Substitutions in a minibinder against a DUF327 domain-containing protein

The binder covered a largely helical surface of a DUF327 domain-containing protein from Bacillota, where hydrophobic and aromatic side chains lay among charged ones. No experiments stand behind this account: the structures and the effects on binding were all computed.

Target sequence: MNKINRAGIESISPIEISRAVDRKAVKDTFKLKLNELEQDQIRAELKSLYDKIETQSDKLSDKLFIDDLIQYKKLVREFLNITVNNSHVFFKENSLDRRGRHRIYSLVKKVDQELDELTQEFLDLENKRINILKRLNDIQGILMDIMT

Starting binder, 94 residues: NEEEEEGEKVSEDIKYNILTKLTMLKIQTDDPKLKEAIKLLIEKLEKYGNFVYGMLGVALIRGDKEKAKEVLEYAKENGYSKELIEAVEKVVNQ

Predicted starting complex, target first:
Amino acid sequence: MNKINRAGIESISPIEISRAVDRKAVKDTFKLKLNELEQDQIRAELKSLYDKIETQSDKLSDKLFIDDLIQYKKLVREFLNITVNNSHVFFKENSLDRRGRHRIYSLVKKVDQELDELTQEFLDLENKRINILKRLNDIQGILMDIMT
Amino acid sequence: NEEEEEGEKVSEDIKYNILTKLTMLKIQTDDPKLKEAIKLLIEKLEKYGNFVYGMLGVALIRGDKEKAKEVLEYAKENGYSKELIEAVEKVVNQ
Repeated sequence: MNKINRAGIESISPIEISRAVDRKAVKDTFKLKLNELEQDQIRAELKSLYDKIETQSDKLSDKLFIDDLIQYKKLVREFLNITVNNSHVFFKENSLDRRGRHRIYSLVKKVDQELDELTQEFLDLENKRINILKRLNDIQGILMDIMT
Repeated sequence: NEEEEEGEKVSEDIKYNILTKLTMLKIQTDDPKLKEAIKLLIEKLEKYGNFVYGMLGVALIRGDKEKAKEVLEYAKENGYSKELIEAVEKVVNQ
């Protein structure tokens, strides 16, 4: 490999390991006490955001305004960002690392696909409210599964 | 393409972590050129899992245009996806 050395390849690995090491140092300082309080706070934040998404979904489905779609997608992006950045709370990462990372990717990929489809259905002059309602329901189910 | 198929692979764990972060970036950005580049890169990284597509993914996640350009030059010289290369070039050269 003429212009790409092994050090570049090995730095792909450190993305995950470096971040995990940083979290471990924090855990060593406050692990038993903050871990439980932090997890409860994160779950409450995610539940509050889920409720906002439900409210926004109802609002979007009522009149199908583009601004309501934009706000809906923003809230779902915030939900996903919280879940991915706090995957230790929402996924069993202390099992096999490979299984946990594959599950996280599969859920995020599915939501991204559903959001893209929702947008296409919203912009399609022949699609109707019932198709959008089905899509919104599918997305809500995925988010509920992540949260519980 | 032989190197695209036969090149060294990233581990499954690294692959999925990169794919997750690429997907989050795609969801977060409003730049349609970046969305398209990421979509194509996700498809190639899922299919081939090679270090070249992985390194390009890391460069985009970090916003490291210089590293992205280095990886793009290698990819051009070694017959990687022309469509993906062109899409990423639109992003890093803007």

The binder's second helix ran from a basic patch on the target (R98, R101 and H102), past Y105 and the hydrophobic L80, V84 and V108, to R77 and the acidic pair D112 and D116. Its third helix reached target Y105 and K109. Further contacts, mostly from the fourth and fifth helices, involved the target's N-terminal segment. Every substitution below was made in the binder, and each variant was compared with the parent sequence, meaning the best design up to that point.

1. N17D replaced an asparagine in the second helix that only grazed target I15 and R101. The predicted effect was positive, and this variant became the parent sequence. The aspartate lay loosely against target V21 and R101, and the binder shifted, losing contacts from its I18 to target I12 and from its Y74 to target M1. A negative charge may have suited the basic patch, although no salt bridge appeared.

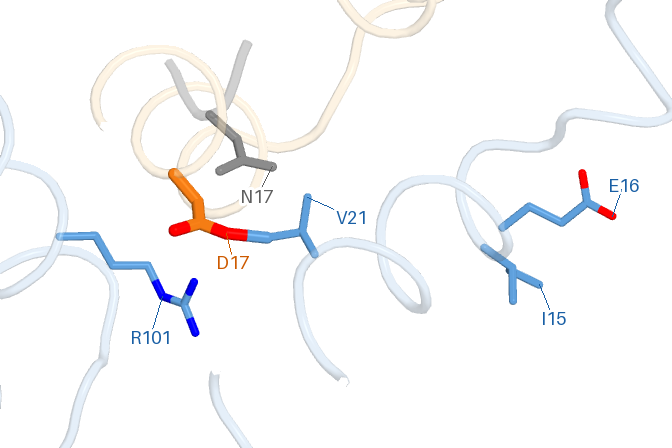
N17D near target I15, E16, V21 and R101, with the old side chain in gray, the new one in orange and target residues in blue. In every panel, a dashed line is a polar contact in that particular model; the description keeps to bonds found in a majority of the models.

2. E12Q+D30P changed a second-helix glutamate that rested against target R98 and a loop aspartate at the fringe of target R77. This variant was expected to be a much weaker binder. Q12 still met R98, but P30 had no lasting contact, the binder moved, and its K26 no longer lay against target D112. Removing two negative charges near arginines could have been responsible, as could proline's constraint on the loop.

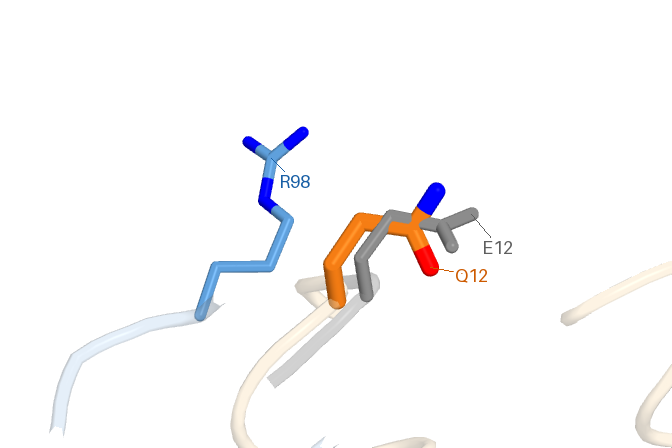
E12Q beside target R98.

3. E8F exchanged a loop glutamate, by then only just in contact with target R6, for an aromatic residue. Predicted binding was essentially unchanged, and the parent sequence was kept. The phenylalanine found no consistent partner, suggesting that this position contributed little with either side chain.

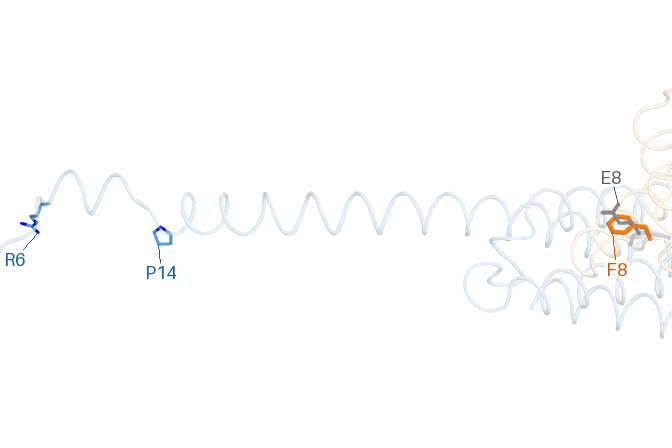
E8F with target R6 and P14.

4. D13G+Y74M altered two separate sites. D13, in the second helix, had lain against target R98 and R101 and hydrogen-bonded to the R98 backbone, while Y74, in the fifth, had touched target I4 and I9. The pair gave a predicted gain and was carried forward. G13 only brushed the arginines, M74 made no persistent contact, and the binder shifted, with its K26 no longer nestled against target D112. These losses did not explain the gain, and neither substitution could be credited alone.

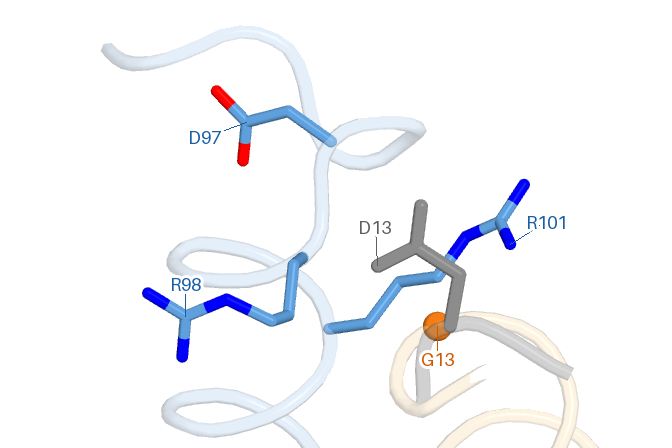
D13G with target D97, R98 and R101.

5. I27T+I42K made two hydrophobic positions polar. I27, late in the second helix, had leaned on target R77 and D112, and I42, in the third, had skimmed target Y105. The variant was predicted to bind far worse. It adopted a different pose in which neither new residue held a contact. Threonine may have offered too little nonpolar surface, or lysine may have disturbed the binder's own packing.

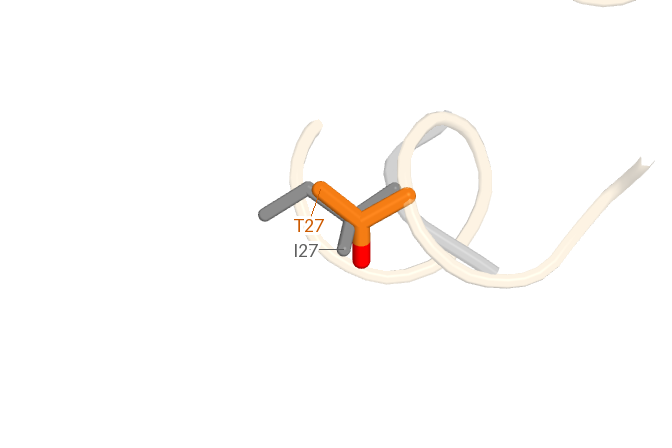
I27T, with the earlier binder superimposed on the variant's pose and no target residue close enough to draw.

6. Q28R+E46R introduced two arginines. Q28, in the second helix, had rested on target R77, bonded to it through the backbone and formed a hydrogen bond with target N81. E46, in the third, had contacted target Y105 and made a salt bridge with K109. The predicted effect was strongly negative. The complex could not be modelled reliably, but placing positive charges near R77 and K109 was a plausible cause.

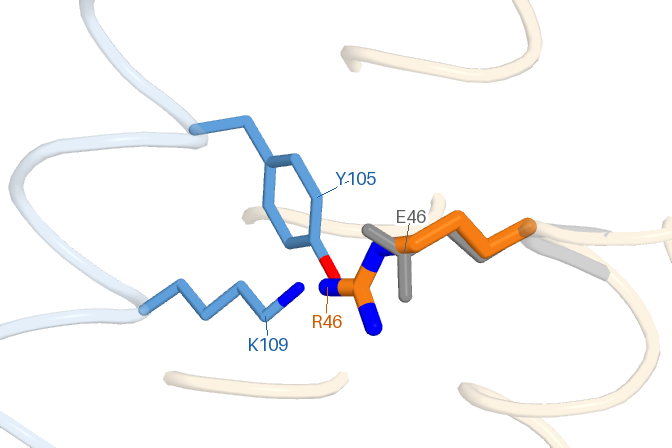
E46R with target Y105 and K109, the variant overlaid on the parent's pose.

7. Y16A removed a second-helix aromatic ring that had spanned target R101, H102 and Y105. The result was a predicted loss. Alanine kept the contacts with R101 and H102 but no longer reached Y105, so a methyl group was probably too little to engage the whole site.

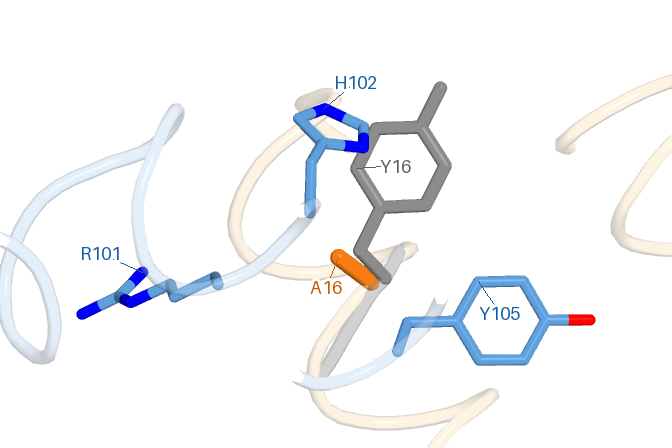
Y16A with target R101, H102 and Y105, the earlier binder overlaid on the variant's pose.

8. G13S+L19I made two modest changes in the second helix, where G13 had lightly touched target R98 and R101 and L19 had sat against target Y105. Binding was predicted to be much worse, and no dependable pose emerged. Serine might have crowded the arginines, or isoleucine's branch near the backbone might have fitted poorly against Y105; the two possibilities could not be separated.

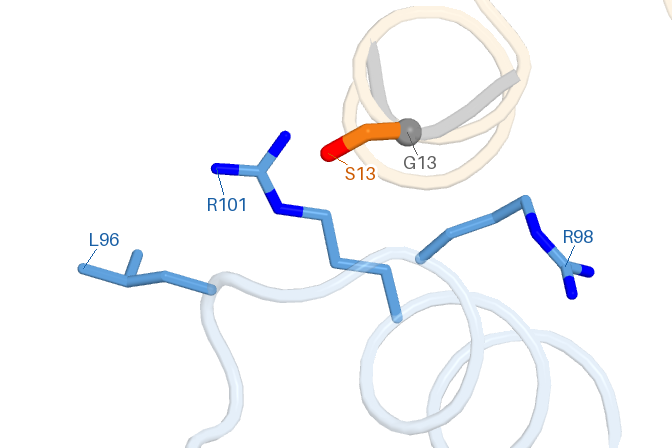
G13S with target L96, R98 and R101, the variant overlaid on the parent's pose.

9. I14S+I27R replaced two second-helix isoleucines, the first marginally in contact with target R101 and the second lodged against target R77 and D112. A large predicted loss followed. The binder settled in another pose, with S14 hydrogen-bonded to target Q120 and R27 lacking a stable partner. Arginine might have paired with D112, but repulsion from R77 or the loss of hydrophobic surface at either position perhaps counted for more.

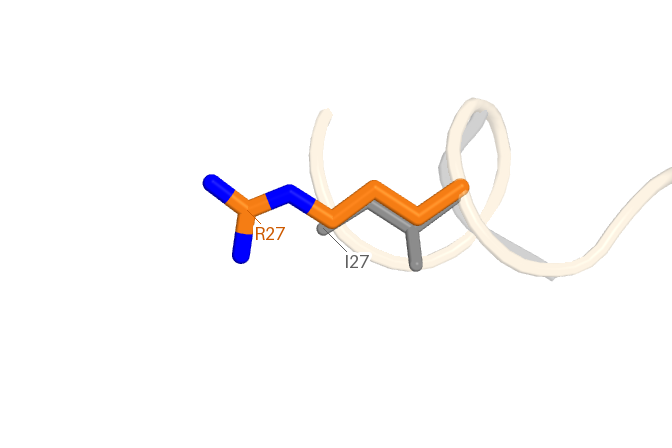
I14S+I27R at position 27, with the earlier binder overlaid on the variant's pose and no target residue within drawing range.

10. I14E+I27L changed the same two isoleucines, at the edge of target R101 and against target R77 and D112 respectively. This variant was expected to be a stronger binder and became the parent sequence. E14 stayed peripheral to R101, while L27 kept both contacts and showed a backbone hydrogen bond to R77, as isoleucine had in the starting design. Binder M24 lost its contact with target V108. An acid near the basic patch and a hydrophobic residue better suited to a helix could each have helped.

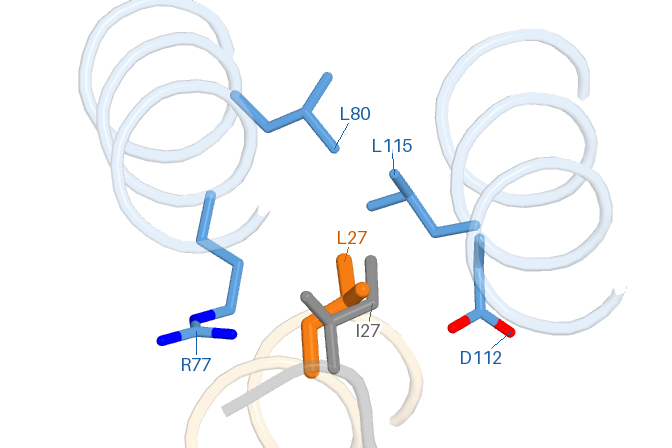
I27L among target R77, L80, D112 and L115.

11. Y16D+F51V replaced the tyrosine lying across target R101, H102 and Y105, along with a fourth-helix phenylalanine that no longer had a regular target contact. The predicted effect was about neutral, so the parent sequence stayed. D16 retained all three contacts and added a hydrogen bond to H102, while V51 remained uninvolved. An aromatic ring therefore seemed dispensable at position 16, with polar interactions perhaps compensating in a way that alanine could not.

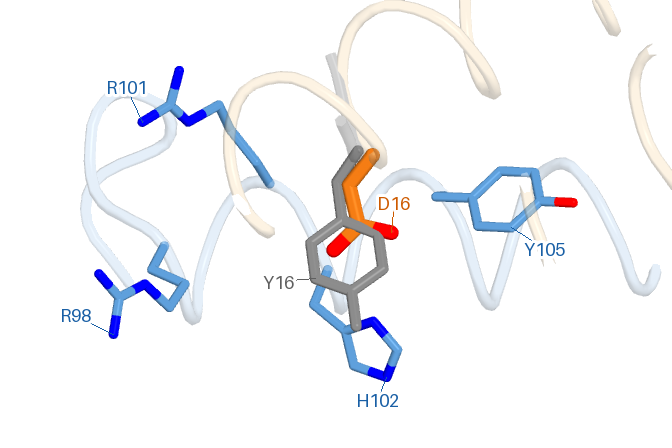
Y16D with target R98, R101, H102 and Y105.

12. L27S+E46Y changed the leucine set against target R77 and D112, and the glutamate that lay along target Y105, hydrogen-bonded to it and paired with K109. The variant was predicted to bind much worse. S27 kept the backbone bond and added hydrogen bonds to R77 and D112, but gave up leucine's packing. Y46 touched Y105 without the hydrogen bond or the salt bridge. The new polar bonds apparently did not make up for what was lost across the two sites.

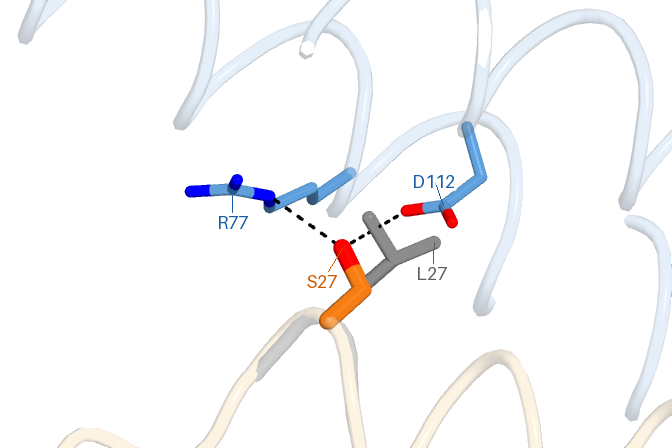
L27S with target R77 and D112, the earlier binder overlaid on the variant's pose.

13. E46V on its own put a short hydrophobic residue in place of the glutamate that engaged target Y105 and K109. The predicted effect was negative. Valine scarcely reached Y105 and could form neither polar interaction, which probably accounted for the decline, even though binder M24 regained contact with target V108.

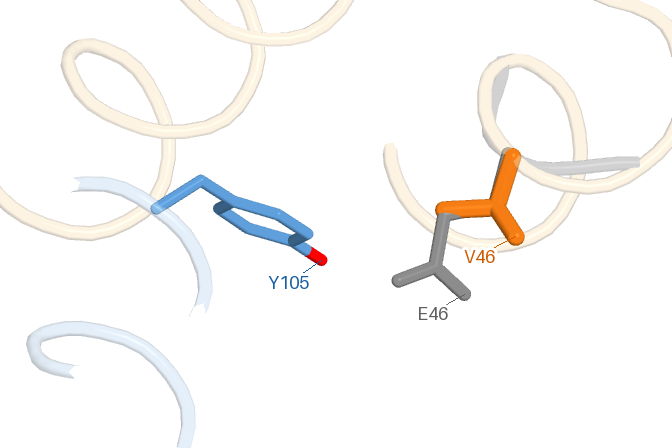
E46V beside target Y105, the earlier binder overlaid on the variant's pose.

14. E46Y, now alone, replaced the same partner of target Y105 and K109 with an aromatic residue. It was expected to be a weaker binder than the parent sequence. Tyrosine preserved the packing against Y105 but neither polar bond, suggesting that contact alone was insufficient. The predicted loss was smaller than for L27S+E46Y, implying that serine at position 27 had carried its own cost.

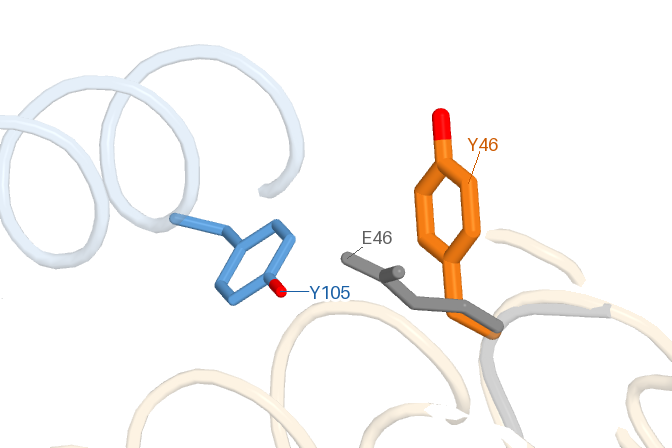
E46Y beside target Y105, the earlier binder overlaid on the variant's pose.

15. E14L made the glutamate at the margin of target R101 hydrophobic. This variant was predicted to bind worse. Leucine touched R101 just as lightly, so the contacts offered no explanation. Longer-range attraction between glutamate and the basic patch may have mattered, which would also fit the predicted gain from I14E+I27L.

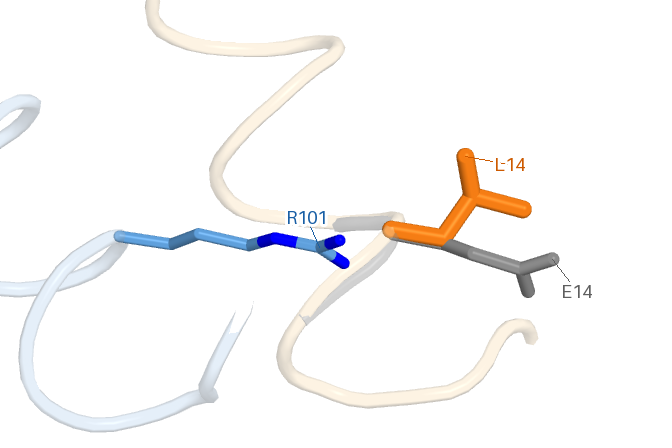
E14L beside target R101.

16. E46R alone reversed the charge of the residue bonded to target Y105 and K109. The predicted loss was large. Arginine still lay against Y105 but brought its positive charge close to K109. Binder Q28 also lost its hydrogen bond to target N81, while binder M24 recovered contact with target V108. Turning an attraction into a repulsion likely explained why arginine fared worse than valine or tyrosine.

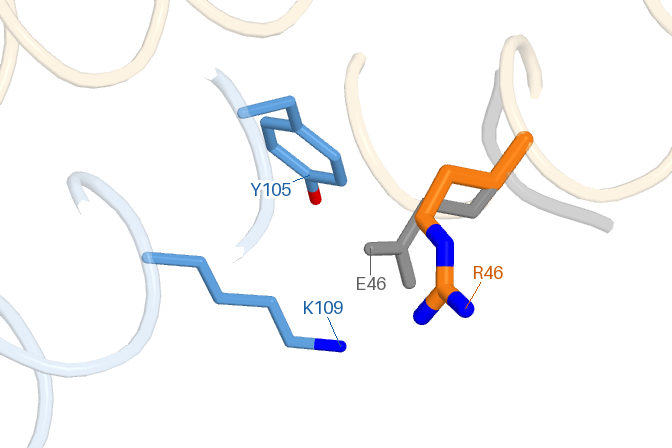
E46R with target Y105 and K109.

17. L19T+L27E made two second-helix leucines polar, one that had rested on target Y105 and one that had met target R77 and D112. The variant was expected to be a far weaker binder, and its placement on the target was uncertain. Both substitutions removed nonpolar surface, and glutamate may also have been repelled by target D112 and D116, but their separate effects were unknown.

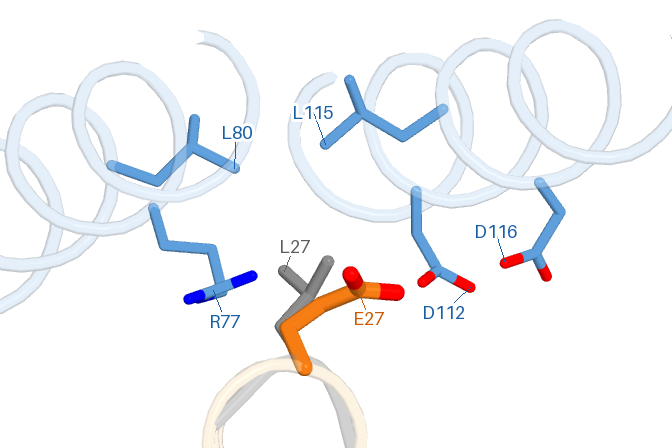
L27E with target R77, L80, D112, L115 and D116, the variant overlaid on the parent's pose.

The best design overall was variant 10, carrying D13G+I14E+N17D+I27L+Y74M. It was predicted to bind far better than the starting binder, and its interface was modelled with confidence.

Final binder: NEEEEEGEKVSEGEKYDILTKLTMLKLQTDDPKLKEAIKLLIEKLEKYGNFVYGMLGVALIRGDKEKAKEVLEMAKENGYSKELIEAVEKVVNQ

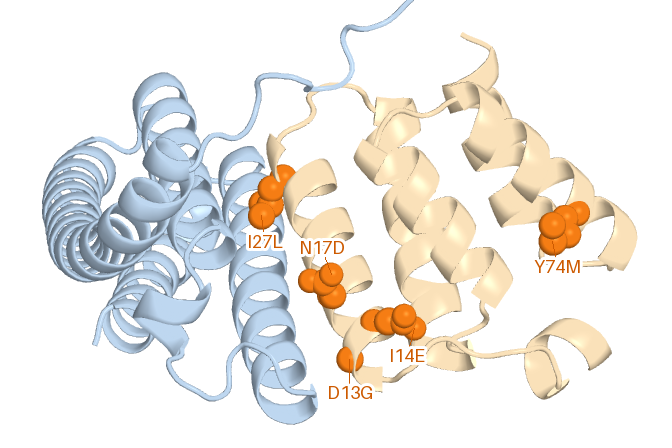
The final complex, with the target in pale blue, the binder in pale orange and the side chains that differ from the start as orange spheres.

The predictions favored a binder anchored by its second helix and one glutamate from the third, with no firm contacts to the target's N-terminal segment in the final model. The clearest preference was for binder E46, whose length and negative charge served both target Y105 and K109. Neutral replacements lowered predicted binding, and arginine lowered it sharply. Position 27 appeared to need a hydrophobic residue, such as leucine, against target R77 and D112. Every variant with a polar or charged residue there did poorly, although each carried a second substitution.

Near the target's basic patch, the predictions leaned toward acidic residues at binder positions 14 and 17 and, less certainly, toward keeping E12 and G13. Position 16 seemed to need a side chain that reached target Y105 as well as R101 and H102: tyrosine served, aspartate was tolerated alongside F51V, and alanine fell short. Binder L19 against target Y105, and Q28 bonded to target N81, were changed only in pairs, so keeping them was the cautious choice. The remaining contacts were never varied: binder T20, T23 and M24 covered target L80, V84 and V108, and binder K26 formed salt bridges with target D112 and D116. Above all, the predictions argued against a positive charge facing target K109 and against trading hydrophobic packing at position 27 for hydrogen bonds.